The binder covered a patch of helices, strands and loops on the NIF system FeS cluster assembly NifU N-terminal domain-containing protein from Clostridiaceae. All structures and effects on binding came from prediction, not experiment. The binder was an antibody Fv, numbered sequentially along each chain.

Target: MATVPEKLAAYAKMENIMPPDAQCTGCVQGDDRLVILGFKTERKLITEIGYLSSDAKLPILHACMNALCELMKGKAVVTAGLPQRNAIAKLLSDNGTLSEADQSFAIMAELALNYAVCDYASRCKE

Starting design: VH: QVQLQQSGAELMKPGASVKISCKATGYDIRYYYTEWVKQRPGHGLEWIGEILAGVGGTNYNEKFKGKATFTADTSSNTAYMQLSSLTSEDSAVYYCARSRNTSYSIIDYWGQGTSVTVSS VL: DIKMTQSPSSMYASLGERVTITCKASQDIDDYLSWFQQKPGKSPKTLIYRASKLLDGVPSRFSGSGSGQDYSLTISSLEYEDMGIYYCLQSYGEPDTFGSGTKLEIK

Co-folded model of the target and the binder:
């Protein structure tokens, strides 16, 4: 029912705020932008997840980060390590694709999650 | 408890610079924007800009570029705003505030304010 | 800059009265509007964000409504402690801009 601009606006308005006590974090920097994704787990399931962005008014980046956060709530950390960029695109579009420019932000979100999963793996070995 | 504690009142001469501090407790300033706001009688509230302290990411209201400079010290959990080349127009109460890092500013906690008075 | 036109500039109301304060934006701001209360000698306190969402710890007699360019803050039953100046803020466009304020007094 919602058009692509409406789907993007809806996800951009979500409030997946970085937990102040996030246990696992991943940071990605590109094109003078920085995003940090963080999550908490219980029994290897993601219970809280959120992000930070250095660019407060870039709706497509916030929409991609929020879409990713919504996809990962309640998921096993091992599932979070799988590619997510196409799942993000499906949430934000009618035909399952984003423009090349917009897809770069879905990739950025995926990379941030991948780094957080790596952080999780290194903490579990301790 | 989240608290933002600002430095005390300043009496300044024209042409000087002043640096206002904003010490946060109860959260890590690397993870939230610090907003800066100016309040003058008869001119209401004006947004000066914001800083994401963890990476020094800043956004300034164009009106205040060259006037205000934001910095932060993550080791002391303190944000700063410097005002340069002070004039009587800079006499105001200045607030810092915490904002959630979303696509839209959500200011939730405010500092107590710092009065700056510029006299001739 | 997005201009926020707030009205009334001041008002008097009786205890228990329903009070409504309005803000009009110069363009559609898609619900990126907050409401703040400032009591004399104090810093502002956030009441409402995203047009209608109540910040934790704010009494339920406060509510926000509106969309597009037109927004309202309502106090369902005025209490003595509600005296002060009320401001709106849009955060849709940069720079963020405040309304001019509404002074609320009990008669």
């Amino acid at each position: 029912m919602a058009t692509v601009p409406e789907k993007l606006a809806a996800y951009a308005k979500m409030e997946n705020i970085m937990p102040p006590d996030a246990q696992c974090t991943g940071c990605v920097q590109g094109d003078d932008r920085l995003v940090i994704l963080g999550f908490k787990t219980e029994r290897k399931l993601i219970t809280e997840i959120g992000y930070l962005s250095s660019d407060a008014k870039l709706p497509i980046l916030h929409a991609c980060m929020n879409a990713l956060c919504e996809l990962m709530k309640g998921k096993a950390v091992v599932t979070a390590g799988l590619p997510q960029r196409n799942a993000i695109a499906k949430l934000l579009s009618d035909n399952g694709t984003l423009s090349e420019a917009d897809q770069s932000f879905a990739i950025m979100a995926e990379l941030a999650l991948n780094y957080a999963v790596c952080d999780y793996a290194s903490r579990c070995k301790e | 408890q989240v608290q933002l504690q600002q430095s005390g009142a300043e009496l300044m001469k024209p042409g000087a610079s002043v640096k206002i501090s904003c010490k946060a407790t109860g959260y890590d300033i690397r993870y939230y924007y610090t907003e800066w706001v100016k309040q003058r009688p008869g001119h209401g509230l004006e947004w000066i800009g914001e800083i994401l302290a963890g990476v020094g990411g800043t956004n300034y209201n164009e009106k205040f570029k060259g006037k205000a400079t934001f910095t932060a010290d993550t080791s002391s959990n303190t944000a700063y705003m410097q005002l340069s080349s002070l004039t009587s127009e800079d006499s105001a109460v200045y607030y810092c505030a915490r904002s959630r890092n979303t696509s839209y500013s959500i200011i939730d906690y405010w500092g107590q304010g710092t009065s700056v008075t510029v006299s001739s | 800059d997005i201009k926020m036109t707030q009205s009334p500039s001041s008002m008097y109301a009786s205890l228990g009265e329903r009070v409504t304060i309005t803000c009009k934006a110069s363009q559609d701001i898609d619900d990126y509007l907050s409401w703040f209360q400032q009591k004399p000698g104090k810093s502002p306190k956030t009441l409402i964000y995203r047009a209608s969402k109540l910040l934790d710890g704010v009494p339920s007699r406060f509510s926000g409504s509106g969309s597009g360019q037109d927004y309202s803050l309502t106090i369902s039953s005025l209490e003595y402690e509600d005296m002060g100046i009320y401001y709106c803020l849009q955060s849709y466009g940069e720079p963020d801009t405040f309304g001019s304020g509404t002074k609320l007094e009990i008669k």

The first mutant was heavy-chain Y33R/V55L. Y33 had hydrogen-bonded to the backbone of target S53 and S54, and V55 had touched target L34 and S54. Predicted affinity rose, making this the best design so far. R33 lost the S54 bond, but L55 also reached target I36, L52 and S53, perhaps filling a hydrophobic patch better.

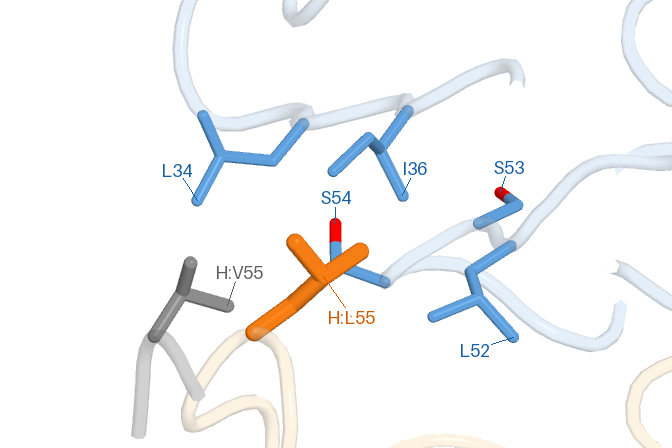
Heavy-chain V55L beside target L34, I36 and L52, with the old side chain gray, the new orange and the target blue. Dashes in these pictures mark polar contacts in a single prediction; the text goes by what most predictions agree on, which may be fewer bonds.

Heavy-chain R100W with light-chain D30F/D31E/D96Q replaced the salt-bridge partners of target E15 (R100), K13 (D30) and K57 (D96), plus the peripheral D31. The mutant was classed as strongly affinity-reducing in the prediction. No reliable pose emerged, possibly because so much charge pairing vanished together.

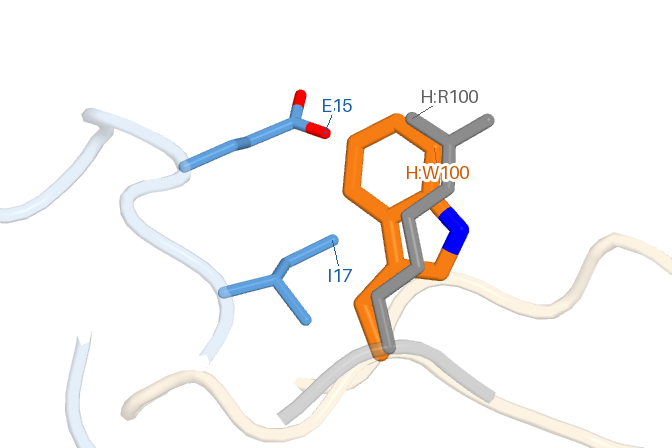
Heavy-chain R100W, overlaid on the earlier pose, near target E15 and I17.

Next came heavy-chain Y31V/L52M/S103A with light-chain D96E. Y31 had covered target M18, P20 and L52, heavy-chain L52 had made only glancing contact, S103 had touched target H62, and D96 had paired with target K57. Compared with the best design so far, predicted affinity was essentially unchanged. V31 kept only target L52, while A103 added target A12 and K57, perhaps compensating. E96 preserved the salt bridge.

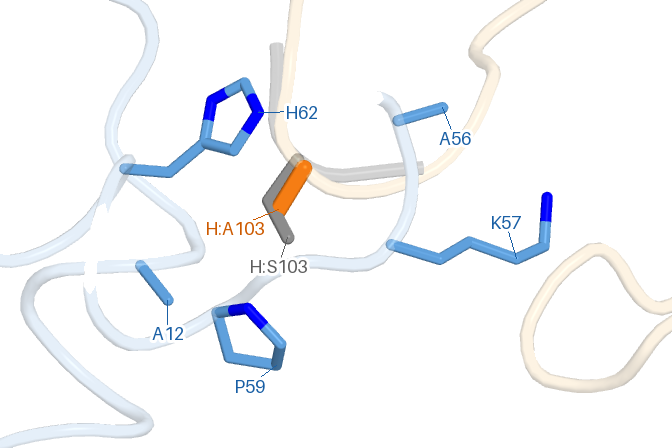
Heavy-chain S103A near target A12, K57 and H62.

Heavy-chain R33S with light-chain Y92H altered a residue bonded to the target S53 backbone and one grazing target K57. With these substitutions, modelled affinity fell. H92 remained peripheral, and S33, probably too short, made no steady contact.

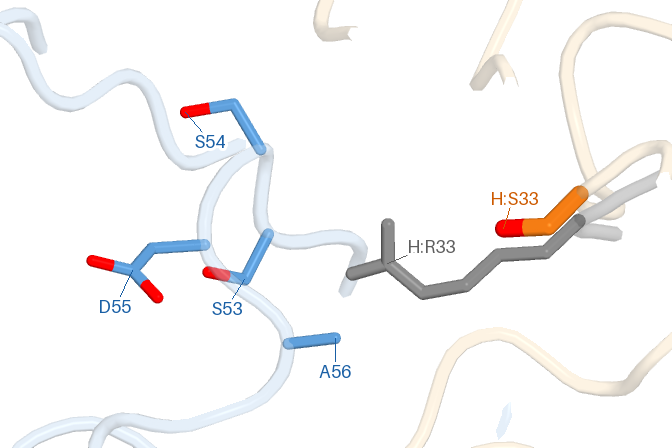
Heavy-chain R33S near target S53 and A56.

In heavy-chain S103R/Y104F, the original residues had rested on target H62 and K57, respectively. The prediction classed this mutant as affinity-reducing. R103 spread over target A12, K57, P59 and H62, while F104 shifted to target K13. Placing arginine beside a lysine may have cost more than the packing gained.

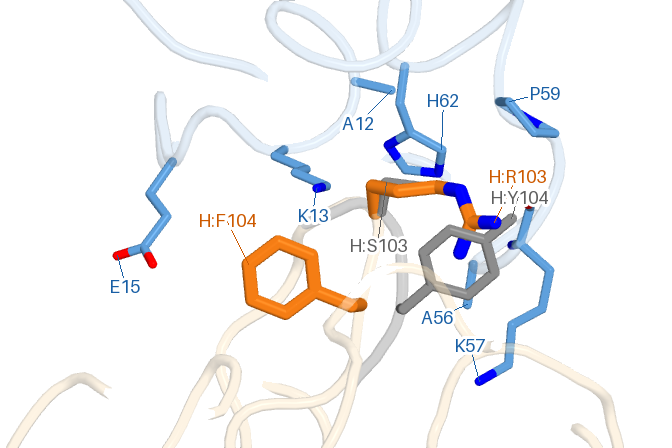
Heavy-chain S103R/Y104F near target K13, K57 and H62.

Heavy-chain E50I with light-chain Y32R replaced a glutamate skimming target A56 and a tyrosine lying against target K13. Relative to the best design so far, the computed loss of affinity was large. The pose became uncertain, and repulsion between R32 and the lysine was one possible cause.

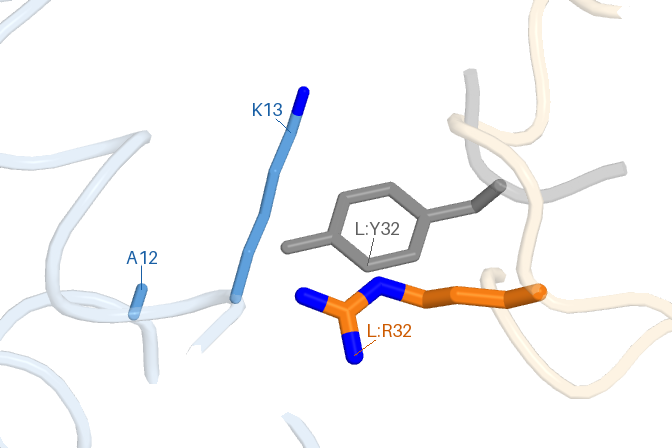
Light-chain Y32R near target A12 and K13.

Heavy-chain L55F/R100N was combined with light-chain Y92M/G93A. L55 had occupied the target L34 patch, R100 had paired with target E15, Y92 had grazed target K57, and the G93 backbone had bonded to that lysine. Affinity was predicted to drop. The salt bridge and backbone bond disappeared, and F55 lost target S53 and S54; any of these could have contributed.

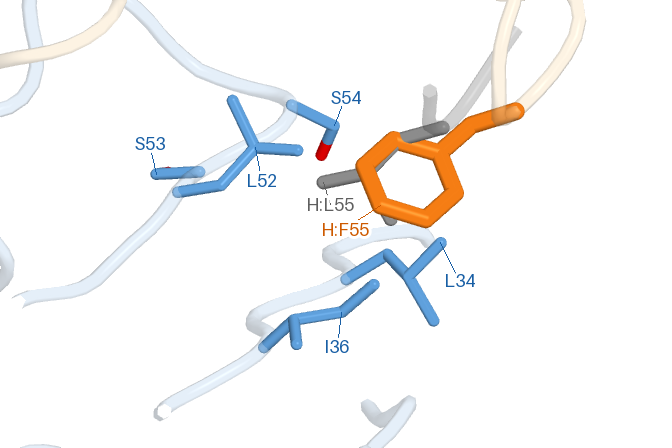
Heavy-chain L55F beside target L34, I36 and L52.

Heavy-chain R33Y/G57A/T102N/I107L restored the starting tyrosine where arginine had bonded to target S53. T102 had touched target E15, while G57 and I107 had no steady contacts. This mutant was classed as strongly affinity-enhancing by the prediction and became the best design so far. Y33 regained the target S54 backbone, A57 packed against that serine, and N102 bonded to the target Y51 backbone. L107 stayed clear. Better pairing with exposed backbone plausibly helped, though no substitution was isolated.

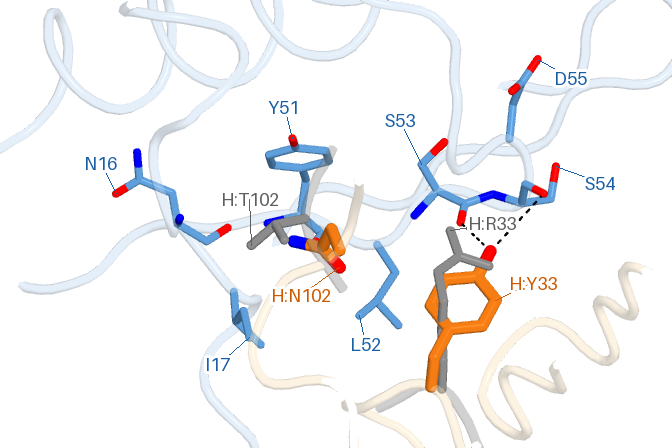
Heavy-chain T102N and R33Y near target Y51, S53 and S54.

Heavy-chain Y32L/I106V came with light-chain D30T/Y32K. The heavy-chain residues had touched target I17 and, faintly, E15, while the light-chain pair had held target K13. Against the best design so far, predicted affinity fell sharply. No dependable pose was found. As with light-chain Y32R, a positive charge beside target K13 was a suspect, here compounded by removing an acid.

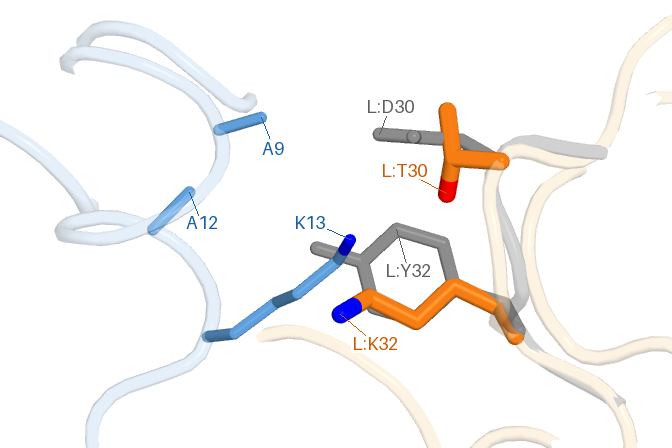
Light-chain D30T/Y32K, overlaid on the earlier pose, near target K13.

Heavy-chain Y32F with light-chain E94D changed residues packed against target I17 and K57, respectively. Modelled affinity held steady. F32 kept its contact, suggesting the hydroxyl was dispensable, and the shorter D94 only brushed the lysine.

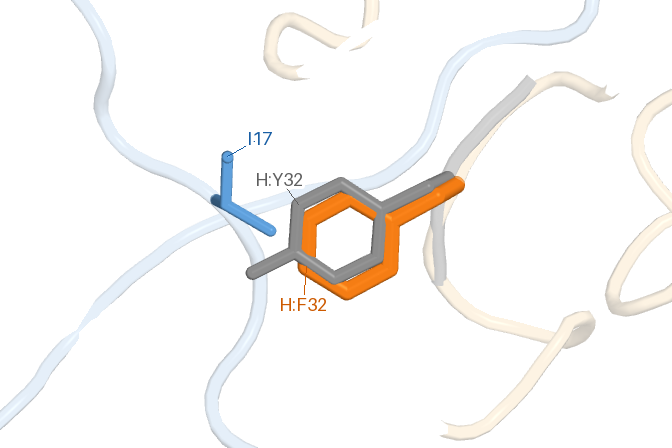
Heavy-chain Y32F beside target I17.

Light-chain E94D, again at the target K57 contact, then joined heavy-chain Y33R/N101G/S103F. Y33 had bonded to target S53 and S54, N101 had touched target E15, and S103 had met target A56 and H62. The predicted classification was affinity-neutral. R33 kept the backbone bonds, and F103 extended across target K57, L58 and P59, perhaps offsetting contacts lost by G101, D94 and heavy-chain Y104.

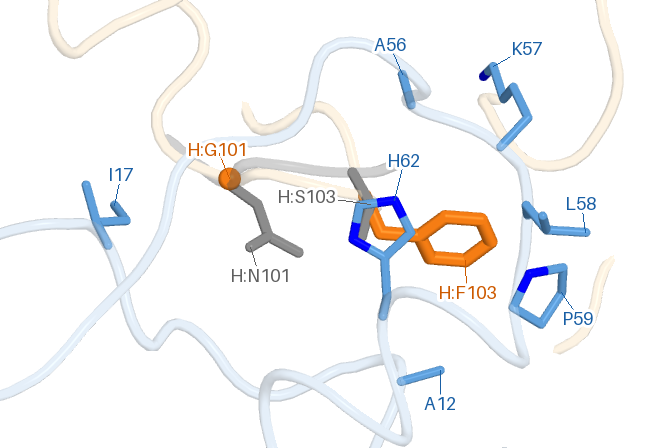
Heavy-chain N101G/S103F near target I17, P59 and H62.

In heavy-chain E50Q/N102Y, E50 had skimmed target A56 and N102 had bonded to the target Y51 backbone. The mutant showed lower predicted affinity than the best design so far. Q50 stayed marginal, while Y102 packed against target I17, Y51 and L52 without the bond. Heavy-chain Y104 also left target A56 and K57, suggesting that the bulky ring disturbed the loop.

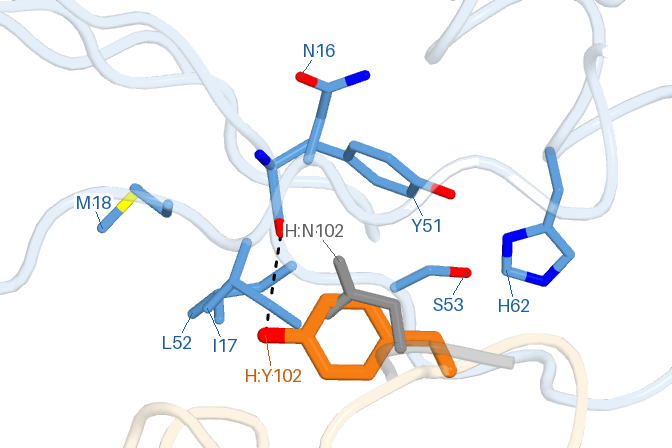
Heavy-chain N102Y near target I17, Y51 and L52.

Heavy-chain A57N with light-chain D96N replaced an alanine against target S54 and the salt-bridge partner of target K57. Computed affinity stayed about level. N57 added a bond to the target S54 backbone, and N96 hydrogen-bonded to the lysine, so a neutral polar partner seemed adequate in this combination.

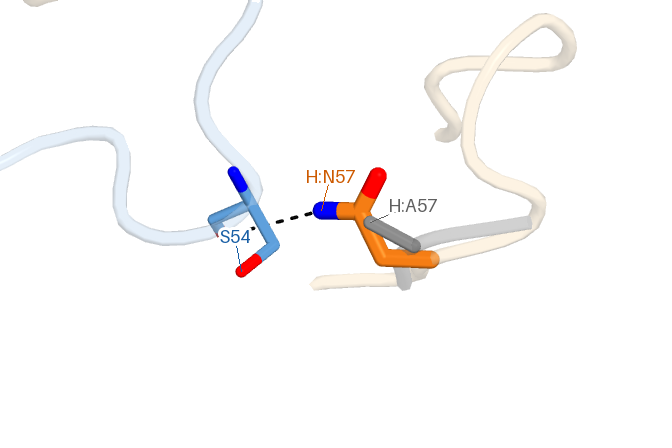
Heavy-chain A57N beside target S54.

Heavy-chain L55F/Y104V was paired with light-chain R50Q/Y92D. L55 had covered the target L34 patch, Y104 had engaged target A56, K57 and P59, R50 had held target K13, and Y92 had grazed target K57. The prediction classed the mutant as strongly affinity-reducing. V104 moved to target K13, and heavy-chain Y31 lost target M18, but the other replacements kept their contacts. These changes did not clearly explain so large a loss.

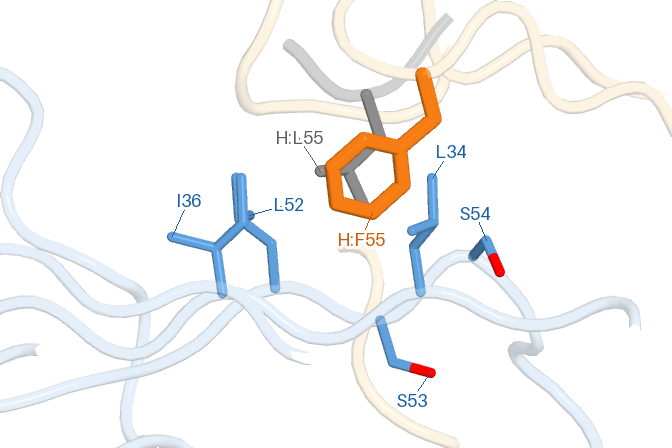
Heavy-chain L55F against target L34, I36 and L52.

Light-chain D30T/Y49R altered the salt-bridge partner of target K13 and a framework residue at the edge of target E15. Compared with the best design so far, modelled affinity declined. T30 kept only its backbone bond. New salt bridges, from R49 to target E15 and light-chain D31 to target K13, apparently did not compensate.

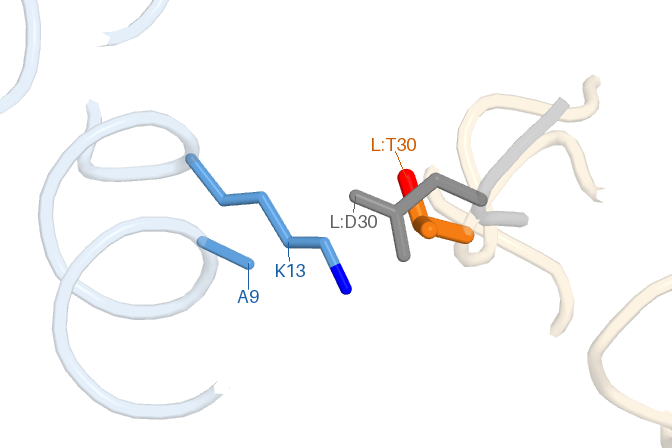
Light-chain D30T near target A9 and K13.

Heavy-chain Y104H came with light-chain G93Y. Y104 had bonded to the backbone of target A56 and K57 and packed against K57 and P59, while G93 had only brushed target K57. Predicted affinity rose, giving a new best design so far. H104 and Y93 made just faint contact with target A56 and K57, respectively, so the contacts left the gain unexplained.

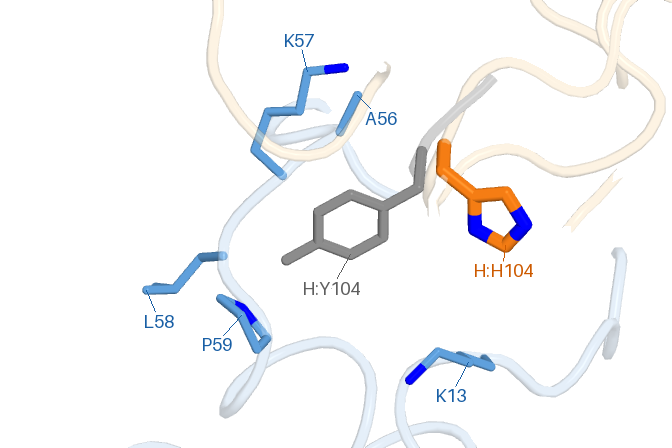
Heavy-chain Y104H near target A56, K57 and P59.

Heavy-chain L55N/R100G replaced the leucine on the target L34 patch and the arginine paired with target E15. Its predicted classification was strongly affinity-reducing. N55 retained only target L34, G100 could form no salt bridge, and heavy-chain N102 lost its bond to target Y51. Giving up hydrophobic packing and charge pairing together was the likely cause.

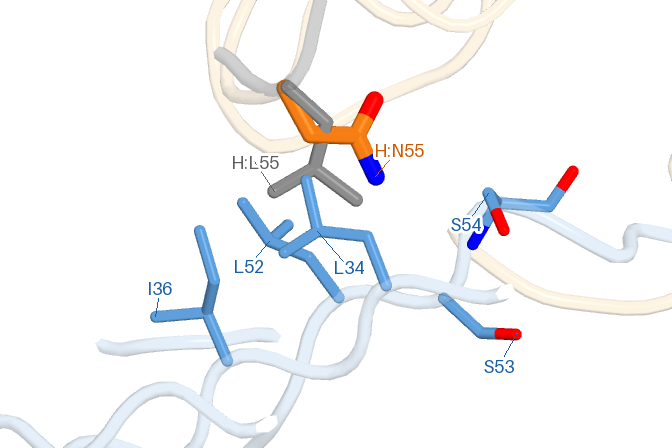
Heavy-chain L55N near target L34, I36 and L52.

The best design overall carried heavy-chain V55L/G57A/T102N/Y104H/I107L and light-chain G93Y. Its predicted affinity far exceeded that of the starting design, and its interface was confidently modelled.

Final design: VH: QVQLQQSGAELMKPGASVKISCKATGYDIRYYYTEWVKQRPGHGLEWIGEILAGLGATNYNEKFKGKATFTADTSSNTAYMQLSSLTSEDSAVYYCARSRNNSHSILDYWGQGTSVTVSS VL: DIKMTQSPSSMYASLGERVTITCKASQDIDDYLSWFQQKPGKSPKTLIYRASKLLDGVPSRFSGSGSGQDYSLTISSLEYEDMGIYYCLQSYYEPDTFGSGTKLEIK

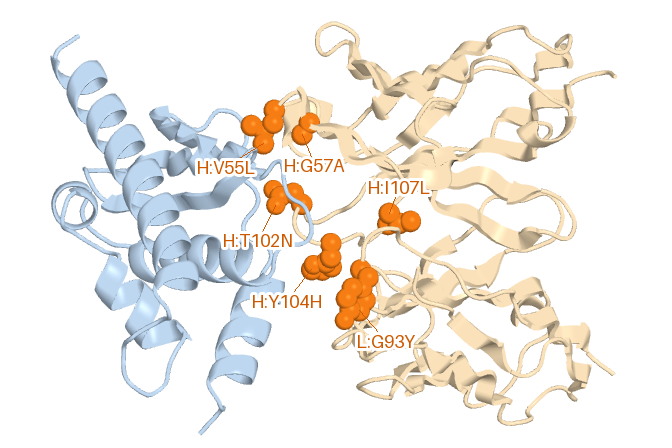
The final complex, with the target pale blue, the binder pale orange and side chains differing from the start as orange spheres.

Although substitutions were only tried in combination, the predictions favored a mixture of hydrophobic packing, backbone hydrogen bonds and complementary charges. On the heavy chain, that meant leucine at 55 against target L34, I36 and L52, tyrosine or arginine at 33 reaching the target S53 backbone, and asparagine at 102 for the target Y51 backbone. An aromatic at 32 covered target I17, and arginine at 100 paired with target E15. Histidine was favored at 104, for unclear reasons. On the light chain, D30, Y32 and R50 held target K13, while an acid or amide at 96 served target K57.

The predictions disfavored mutants that put positive charge at light-chain 32 or heavy-chain 103, near the target's lysines, or that removed heavy-chain R100 or light-chain D30. They also disfavored those with serine at heavy-chain 33, tyrosine at heavy-chain 102, or phenylalanine or asparagine at heavy-chain 55.